Side-chain swaps in a minibinder against a Salinigranum protein phosphatase

The target is a protein phosphatase from Salinigranum.

Target sequence: MQRLEGERRERTTVDHVTDSLLVGDADDASDHAALRAEGVTAVLSLTHDSPARPATGYAVLDRPLIDGPRHDAADFATAVDDLRSLLAEGERVLVHCSAGASRSVAVAAAALALVDGVESATALERVSTTRGVSGPHPALADRVRQYVASERVSG

Starting binder sequence: MTKEDKKAIYFFNDQVGSEIGVENMTKEEIKEAYLELVEYPEVTEKQKEFYKYFYEKVIKIKDR

Folding the sequences together gives this model.
């Protein structure tokens, strides 16, 4: 007997930080149909193994970032710079890491702080609360503060 | 190797290893990377439990 799933209440587990900025985990990034249904036009992947690329529909940018104190500051900055550029171009972006709890939260918070003109601590709290996590690893929280401060000085 | 084993390796490898990967690290290197994560100032107990869970799974896999 073949059973079709009649009604699925299950949705992608992505969270909307803004209308255009979504955060998720690696499983979310691999669910291409769900991402298209969300209107995602670009994926910023922070994992070291990229999700499978879709046949059509959206771009995938690979910006691997290590969690915790071993991260490279330039890798962090590149990921946030690219996210900010995509958002400025009108893309609807998923930023993701493995669990969606640390790296993607930090990168999204850094972009949000500059896009919305809020303090880095406020952006971290908003993204963390939206995602339902306590926050990124403190080394990445420190990196967010440093990145935002640097961008505001250099203009 | 079980699905859970592969997920633990993938997740921990992604957090501490770069392109080298946990499978190419000694147990001592894995422990050092783990301690840097959890001994960082202001790491919460919830975060320590999260990192510890995957660390212990990876060490058990390396023991096989």
């Amino acid at each position: 007997m073949q059973r079709l799933e009649g009604e699925r209440r299950e949705r992608t587990t992505v969270d909307h930080v803004t209308d255009s900025l979504l955060v998720g985990d690696a499983d979310d990034a691999s669910d291409h149909a769900a991402l298209r249904a969300e209107g995602v036009t670009a994926v910023l992947s922070l994992t070291h193994d990229s999700p499978a690329r879709p046949a059509t529909g959206y771009a995938v940018l690979d910006r691997p970032l290590i969690d915790g104190p071993r991260h490279d500051a330039a890798d962090f900055a590149t990921a946030v710079d690219d996210l900010r550029s995509l958002l400025a171009e009108g893309e609807r972006v998923l930023v993701h890491c493995s669990a969606g709890a640390s790296r993607s939260v930090a990168v999204a918070a850094a972009a949000l702080a500059l896009v919305d003109g809020v303090e880095s601590a406020t952006a971290l709290e908003r993204v963390s609360t939206t995602r339902g996590v306590s926050g990124p690893h403190p080394a990445l929280a420190d990196r967010v503060r440093q990145y935002v401060a640097s961008e505001r000085v250099s203009g | 190797m079980t699905k859970e084993d592969k997920k633990a390796i993938y997740f921990f490898n992604d957090q501490v290893g770069s392109e080298i990967g946990v499978e190419n690290m000694t147990k001592e290197e894995i422990k050092e990377a783990y301690l840097e994560l959890v001994e960082y100032p202001e790491v919460t107990e919830k975060q320590k439990e999260f990192y510890k869970y995957f660390y212990e799974k990876v060490i058990k896999i390396k023991d096989r």

All structures and the effect of every swap come from computational prediction, not from measurement.

1. Problem: Suppose the binder takes Ala33→Asp and Glu42→Lys. Would that be an upgrade for binding? Solution: Yes, a predicted upgrade, and this variant becomes the incumbent, the design that subsequent swaps build on. Ala33 only grazes target Arg70, whereas Asp33 forms a salt bridge with it. Lys42 rests against target Pro138 as the glutamate did, and binder Lys7 gains a salt bridge to target Asp27. The new charge pairs plausibly help, but neither swap can be credited alone.

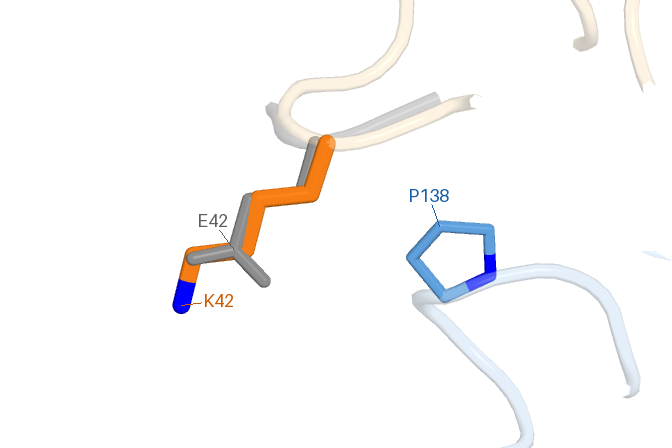
Glu42→Lys beside target Pro138, with the old side chain gray, the new one orange and the target blue. Throughout, dashed lines are the polar contacts of just the one model drawn; only those that persist from model to model count as bonds in the text.

2. Problem: Would Tyr10→Asn and Glu36→Asp leave the design binding any differently from the incumbent? Solution: Yes, far more weakly, by prediction. Tyr10 lies against target Ala26, Asp49 and Ser98 and hydrogen-bonds to Asp49, which the smaller asparagine scarcely reaches. Asp36 keeps the salt bridge to target Arg70 but no longer packs against it or Pro69. Lost reach at either position could be responsible.

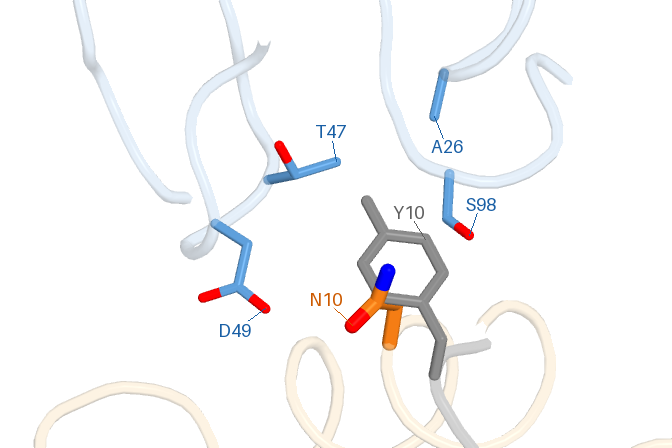
Tyr10→Asn with target Ala26, Thr47, Asp49 and Ser98.

3. Problem: How does the Phe11→Leu, Gln15→Arg variant compare with the incumbent in affinity? Solution: It is predicted to fall far short. Leu11 gives up most of the ring's contact with target Ser98. Arg15 gains packing and a salt bridge with target Asp67, but brings its positive charge near target Arg103. Repulsion, poorer packing at position 11, or both may outweigh the gain.

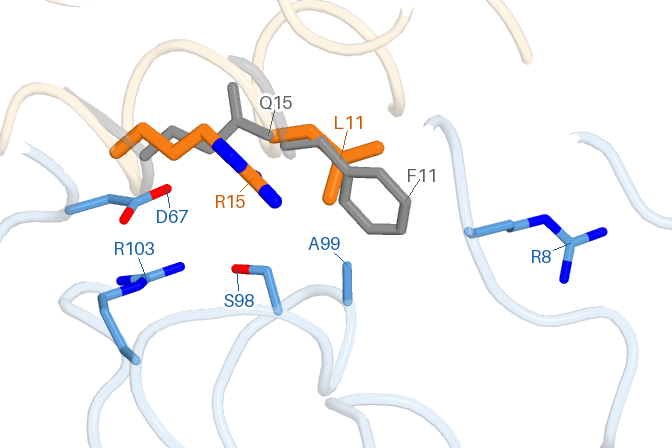
Phe11→Leu and Gln15→Arg with target Asp67, Ser98, Ala99 and Arg103.

4. Problem: After Tyr40→Phe and Tyr51→Phe, does the binder bind more or less avidly? Solution: Much less avidly, the prediction suggests. The variant cannot be placed reliably, so its contacts are unknown. In the incumbent, Tyr40 lies against target Pro69, His137, Pro138 and Ala139, while Tyr51 hydrogen-bonds to target Asp67. Phenylalanine lacks the hydroxyl for that bond, one possible cause.

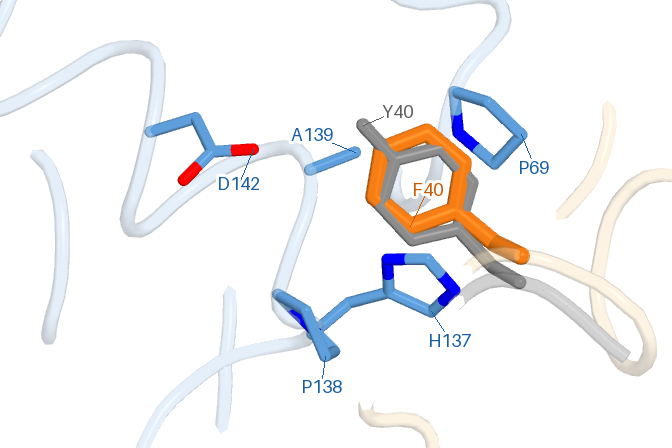
Tyr40→Phe with target Pro69, His137, Pro138, Ala139 and Asp142.

5. Problem: How would Gly17→Asn and Leu37→Ser change the interaction? Solution: They are expected to weaken it greatly. Gly17 brushes target His48 and Ile66, whereas Asn17 finds no lasting partner. Ser37 retains the backbone hydrogen bond to target His137. These small contact changes explain little; losing a flexible loop glycine or a helix-favoring leucine may strain the binder's fold.

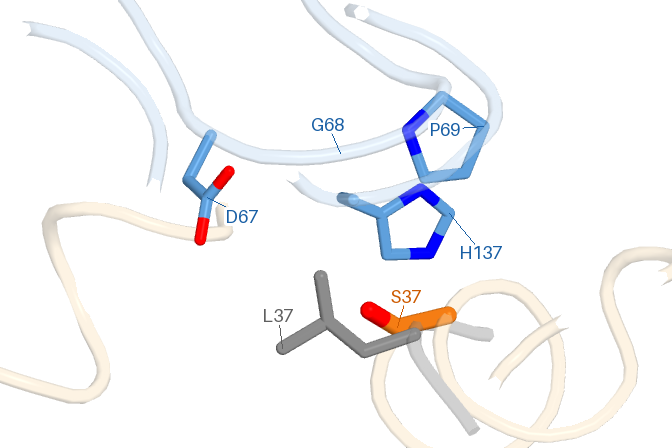
Leu37→Ser with target Asp67, Gly68, Pro69 and His137.

6. Problem: For Phe50→Tyr, indicate the direction of any change in binding. Solution: Downward: predicted binding deteriorates sharply. Phe50 sits against target Ala99 and Ala101, but Tyr50 holds no stable contact, and neighboring binder Tyr51 stops packing against target Asp67. The small nonpolar patch seems poorly suited to an added hydroxyl, which needs both room and a polar partner.

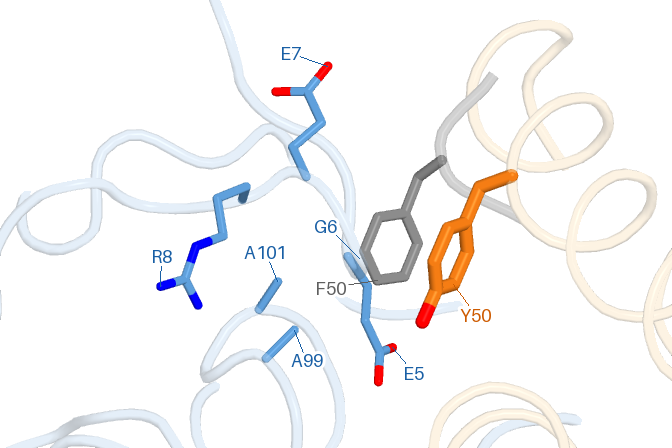
Phe50→Tyr with target Arg8, Ala99 and Ala101.

7. Problem: Suppose someone swaps in Val43→Pro and Phe50→Ile. Would that be an upgrade? Solution: No, a steep predicted downgrade. In the incumbent, Val43 meets target His137 and Pro138, and Phe50 covers target Ala99 and Ala101. No dependable bound arrangement emerges for the variant. Proline may constrain the loop, or isoleucine may lack the ring's reach.

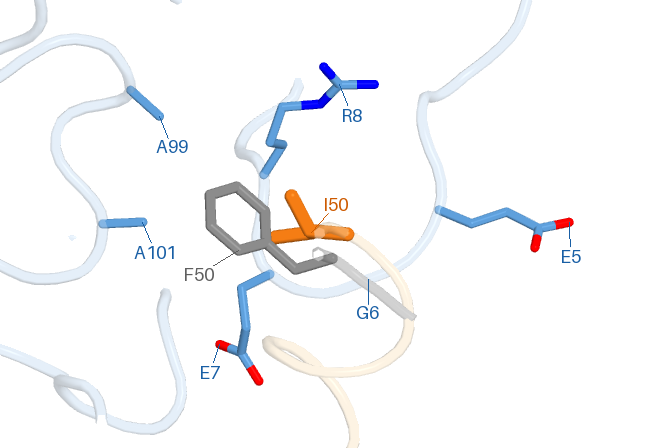
Phe50→Ile, overlaid on the incumbent's pose, with target Ala99 and Ala101.

8. Problem: Would Phe50→Met and Tyr51→Ser make the design bind any differently? Solution: Yes, much more weakly, as modelled. Adjacent aromatic rings disappear, one facing target Ala99 and Ala101, the other target Asp67 and His137. Flexible methionine and small serine probably cannot fill the same space, though the variant's placement is too uncertain to confirm this.

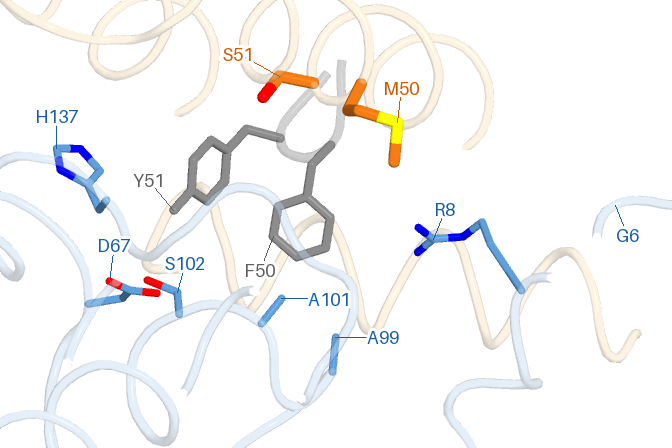
Phe50→Met and Tyr51→Ser with target Asp67, Ala99, Ala101 and His137.

9. Problem: How does affinity with Asp14→Asn and Phe50→Leu compare with the incumbent's? Solution: Computed affinity falls far short. Asp14 forms a salt bridge with target Arg103 and hydrogen-bonds to target His48 and Ser98. Asparagine removes the charge, while leucine removes the ring facing the target's alanines. Either could matter, and the modelled complex is too doubtful to show new contacts.

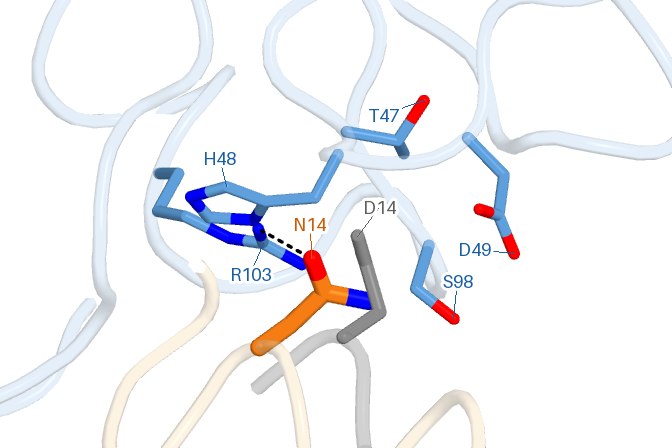
Asp14→Asn with target Thr47, His48, Asp49, Ser98 and Arg103.

10. Problem: After Lys42→Asp and Gln47→Asp, is binding more or less avid? Solution: Far less avid, according to the prediction. Gln47 hydrogen-bonds to the backbone of target Gly135 and Pro136; Asp47 bonds to target Ser134 instead, and Asp42 almost loses touch with target Pro138. Aspartate is shorter than glutamine and lacks its hydrogen-bond donor, which may make it a poor match for this target loop.

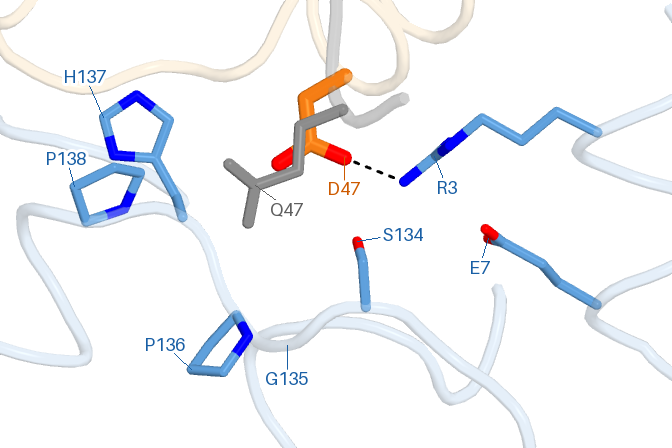
Gln47→Asp with target Ser134, Gly135, Pro136 and His137.

11. Problem: How would Asp14→Ser change the interaction? Solution: It is predicted to weaken it. Ser14 hydrogen-bonds to target Arg103 and makes a backbone bond with target Asp67, but the salt bridge goes, along with contacts to target Thr47, His48 and Ser98. This lone swap suggests that aspartate's charge and reach are valuable here.

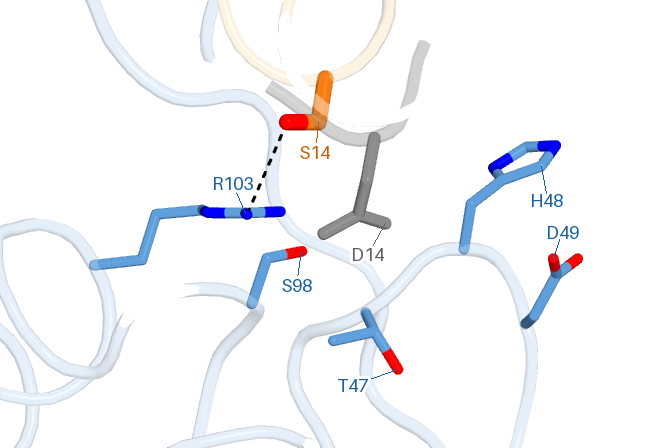
Asp14→Ser with target Thr47, His48, Ser98 and Arg103.

12. Problem: For Leu37→Phe, which way, if any, does binding move? Solution: Downward: modelled binding deteriorates greatly. Phe37 keeps the backbone bond to target His137 and adds packing against target Asp67, Gly68 and His137. However, the binder shifts, losing its Lys7 salt bridge to target Asp27 and its Tyr51 packing against target Asp67. The ring may be too bulky to fit without disturbing other contacts.

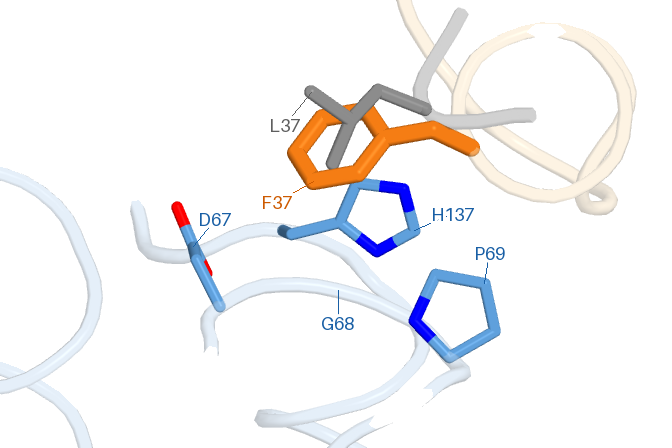
Leu37→Phe with target Asp67, Gly68, Pro69 and His137.

13. Problem: Suppose Phe50→Tyr comes together with Tyr51→Ile. Is that an upgrade? Solution: No, a large downgrade in predicted binding. The binder settles differently, with Tyr50 against target Leu4 rather than Ala99 and Ala101. Ile51 keeps none of tyrosine's contacts with target Asp67 and His137. The original aromatic pair probably helps set the binder's orientation.

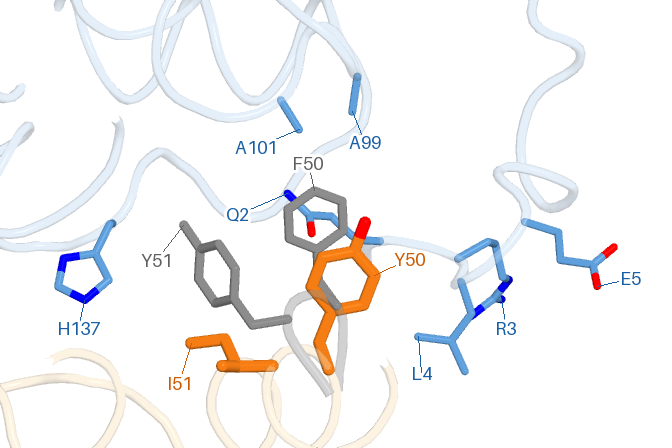
Phe50→Tyr and Tyr51→Ile with target Leu4, Ala99, Ala101 and His137.

14. Problem: Would Glu36→Gln and Glu49→Ser leave binding any different? Solution: No, predicted binding is essentially the same, and the incumbent stays. Gln36 still lies against target Arg70, with a hydrogen bond replacing the salt bridge. Ser49 removes a negative charge near target Glu5. Both changes may be minor, or a loss and a gain may cancel.

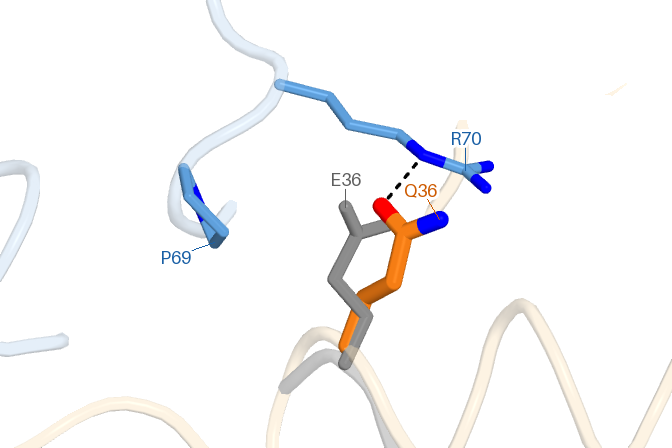
Glu36→Gln with target Pro69 and Arg70.

15. Problem: How does the Gln15→Met variant compare with the incumbent in affinity? Solution: It is predicted to outperform the incumbent, and replaces it. Met15 preserves the backbone-to-backbone hydrogen bond with target Asp67 and adds packing against that residue. Arginine also packs there in trial 3, but methionine brings no positive charge toward target Arg103, which may make it the better fit.

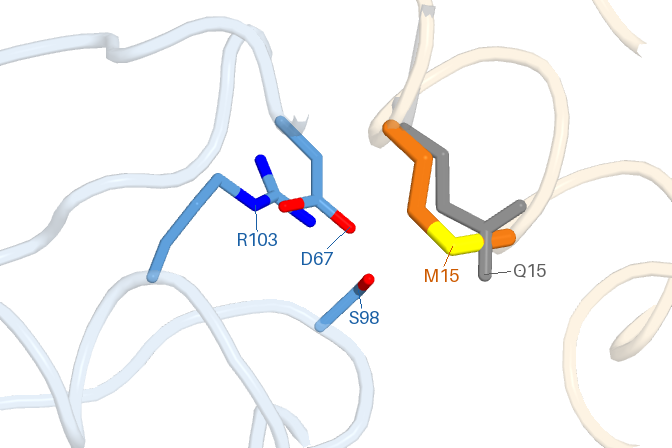
Gln15→Met with target Asp67, Ser98 and Arg103.

16. Problem: After Val43→Pro and Phe50→Tyr, does the binder hold on more or less avidly? Solution: Much less avidly, as computed. Pro43 keeps contact with target Pro138 but loses His137, and Tyr50 only skims target Ala99 and Ala101. Binder Pro41 takes over from Tyr40 against target His137 and Pro138, suggesting a rearranged loop. Given trial 6, Tyr50 alone might account for the drop.

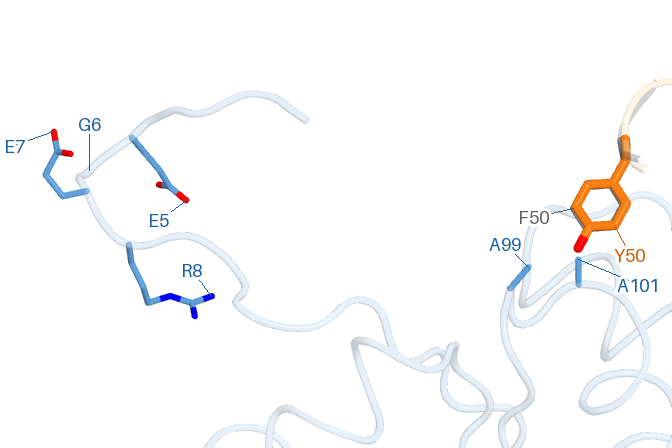
Phe50→Tyr with target Arg8, Ala99 and Ala101.

17. Problem: How would Lys6→Arg change the interaction? Solution: By prediction it likely would not, and the swap is not kept. Neither side chain engages the target consistently, so exchanging one positive residue for another presumably leaves the interface as it is.

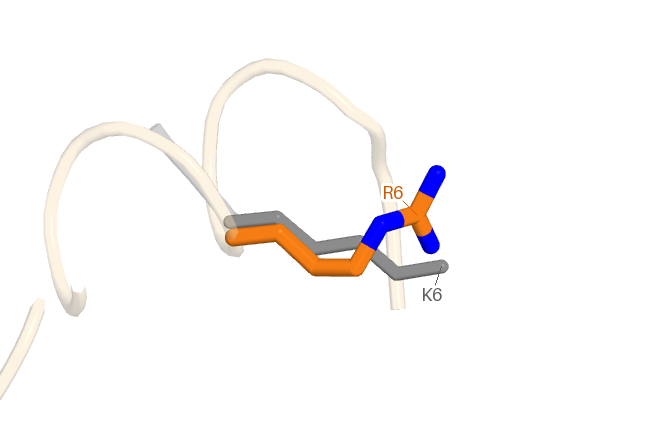
Lys6→Arg, with no target residue near enough to draw.

18. Problem: For Asp5→Glu with Phe11→Ile, indicate the direction of any change in binding. Solution: Upward: predicted binding improves, and both swaps join the incumbent. Binder position 5 has no persistent target contact before or after, and Ile11 lies against target Ser98 and Ala99 just as Phe11 does. The contacts do not explain the gain or show which swap supplies it.

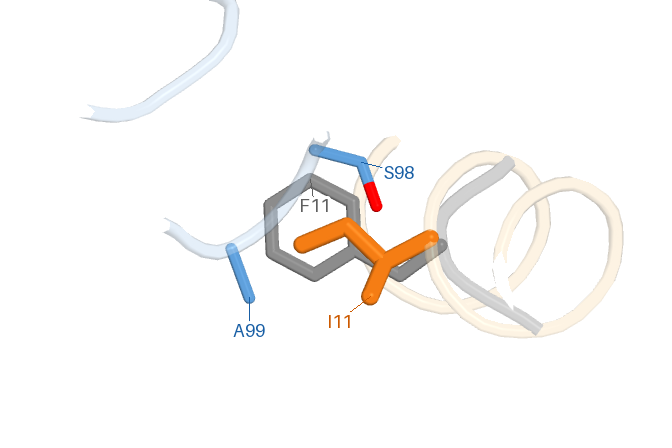
Phe11→Ile with target Ser98 and Ala99.

The best design overall comes from trial 18 and carries Asp5→Glu, Phe11→Ile, Gln15→Met, Ala33→Asp and Glu42→Lys. It is predicted to bind far better than the starting design.

Final binder sequence: MTKEEKKAIYIFNDMVGSEIGVENMTKEEIKEDYLELVEYPKVTEKQKEFYKYFYEKVIKIKDR

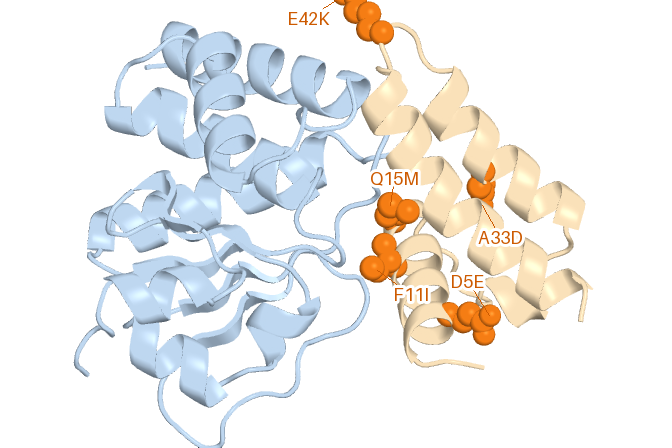
The whole final complex, with the target pale blue, the binder pale orange and side chains that differ from the start as orange spheres.

In the binder's first helix, the predictions favor a negatively charged Asp14 facing target Arg103, His48 and Ser98, and an uncharged, flexible Met15 against target Asp67. In the third helix they favor the nonpolar ring of Phe50 over target Ala99 and Ala101, and in the second, leucine rather than a bulky ring at position 37. Single swaps support each of these choices.

Other preferences rest on paired swaps and are less certain. They include binder Tyr10 reaching target Asp49, hydrophobic Ile11 against target Ser98 and Ala99, and acidic Asp33 beside target Arg70, where binder position 36 appears to accept glutamate or glutamine. Binder Tyr40 and Val43 cover target His137 and Pro138, the amide of binder Gln47 bonds to the adjoining target backbone, and binder Tyr51 offers its hydroxyl to target Asp67.

The predictions argue against serine at binder position 14, phenylalanine at 37 and tyrosine at 50. More tentatively, they discourage shortening the side chains at 10 and 47, replacing Tyr51, putting proline at 43, or adding positive charge near target Arg103.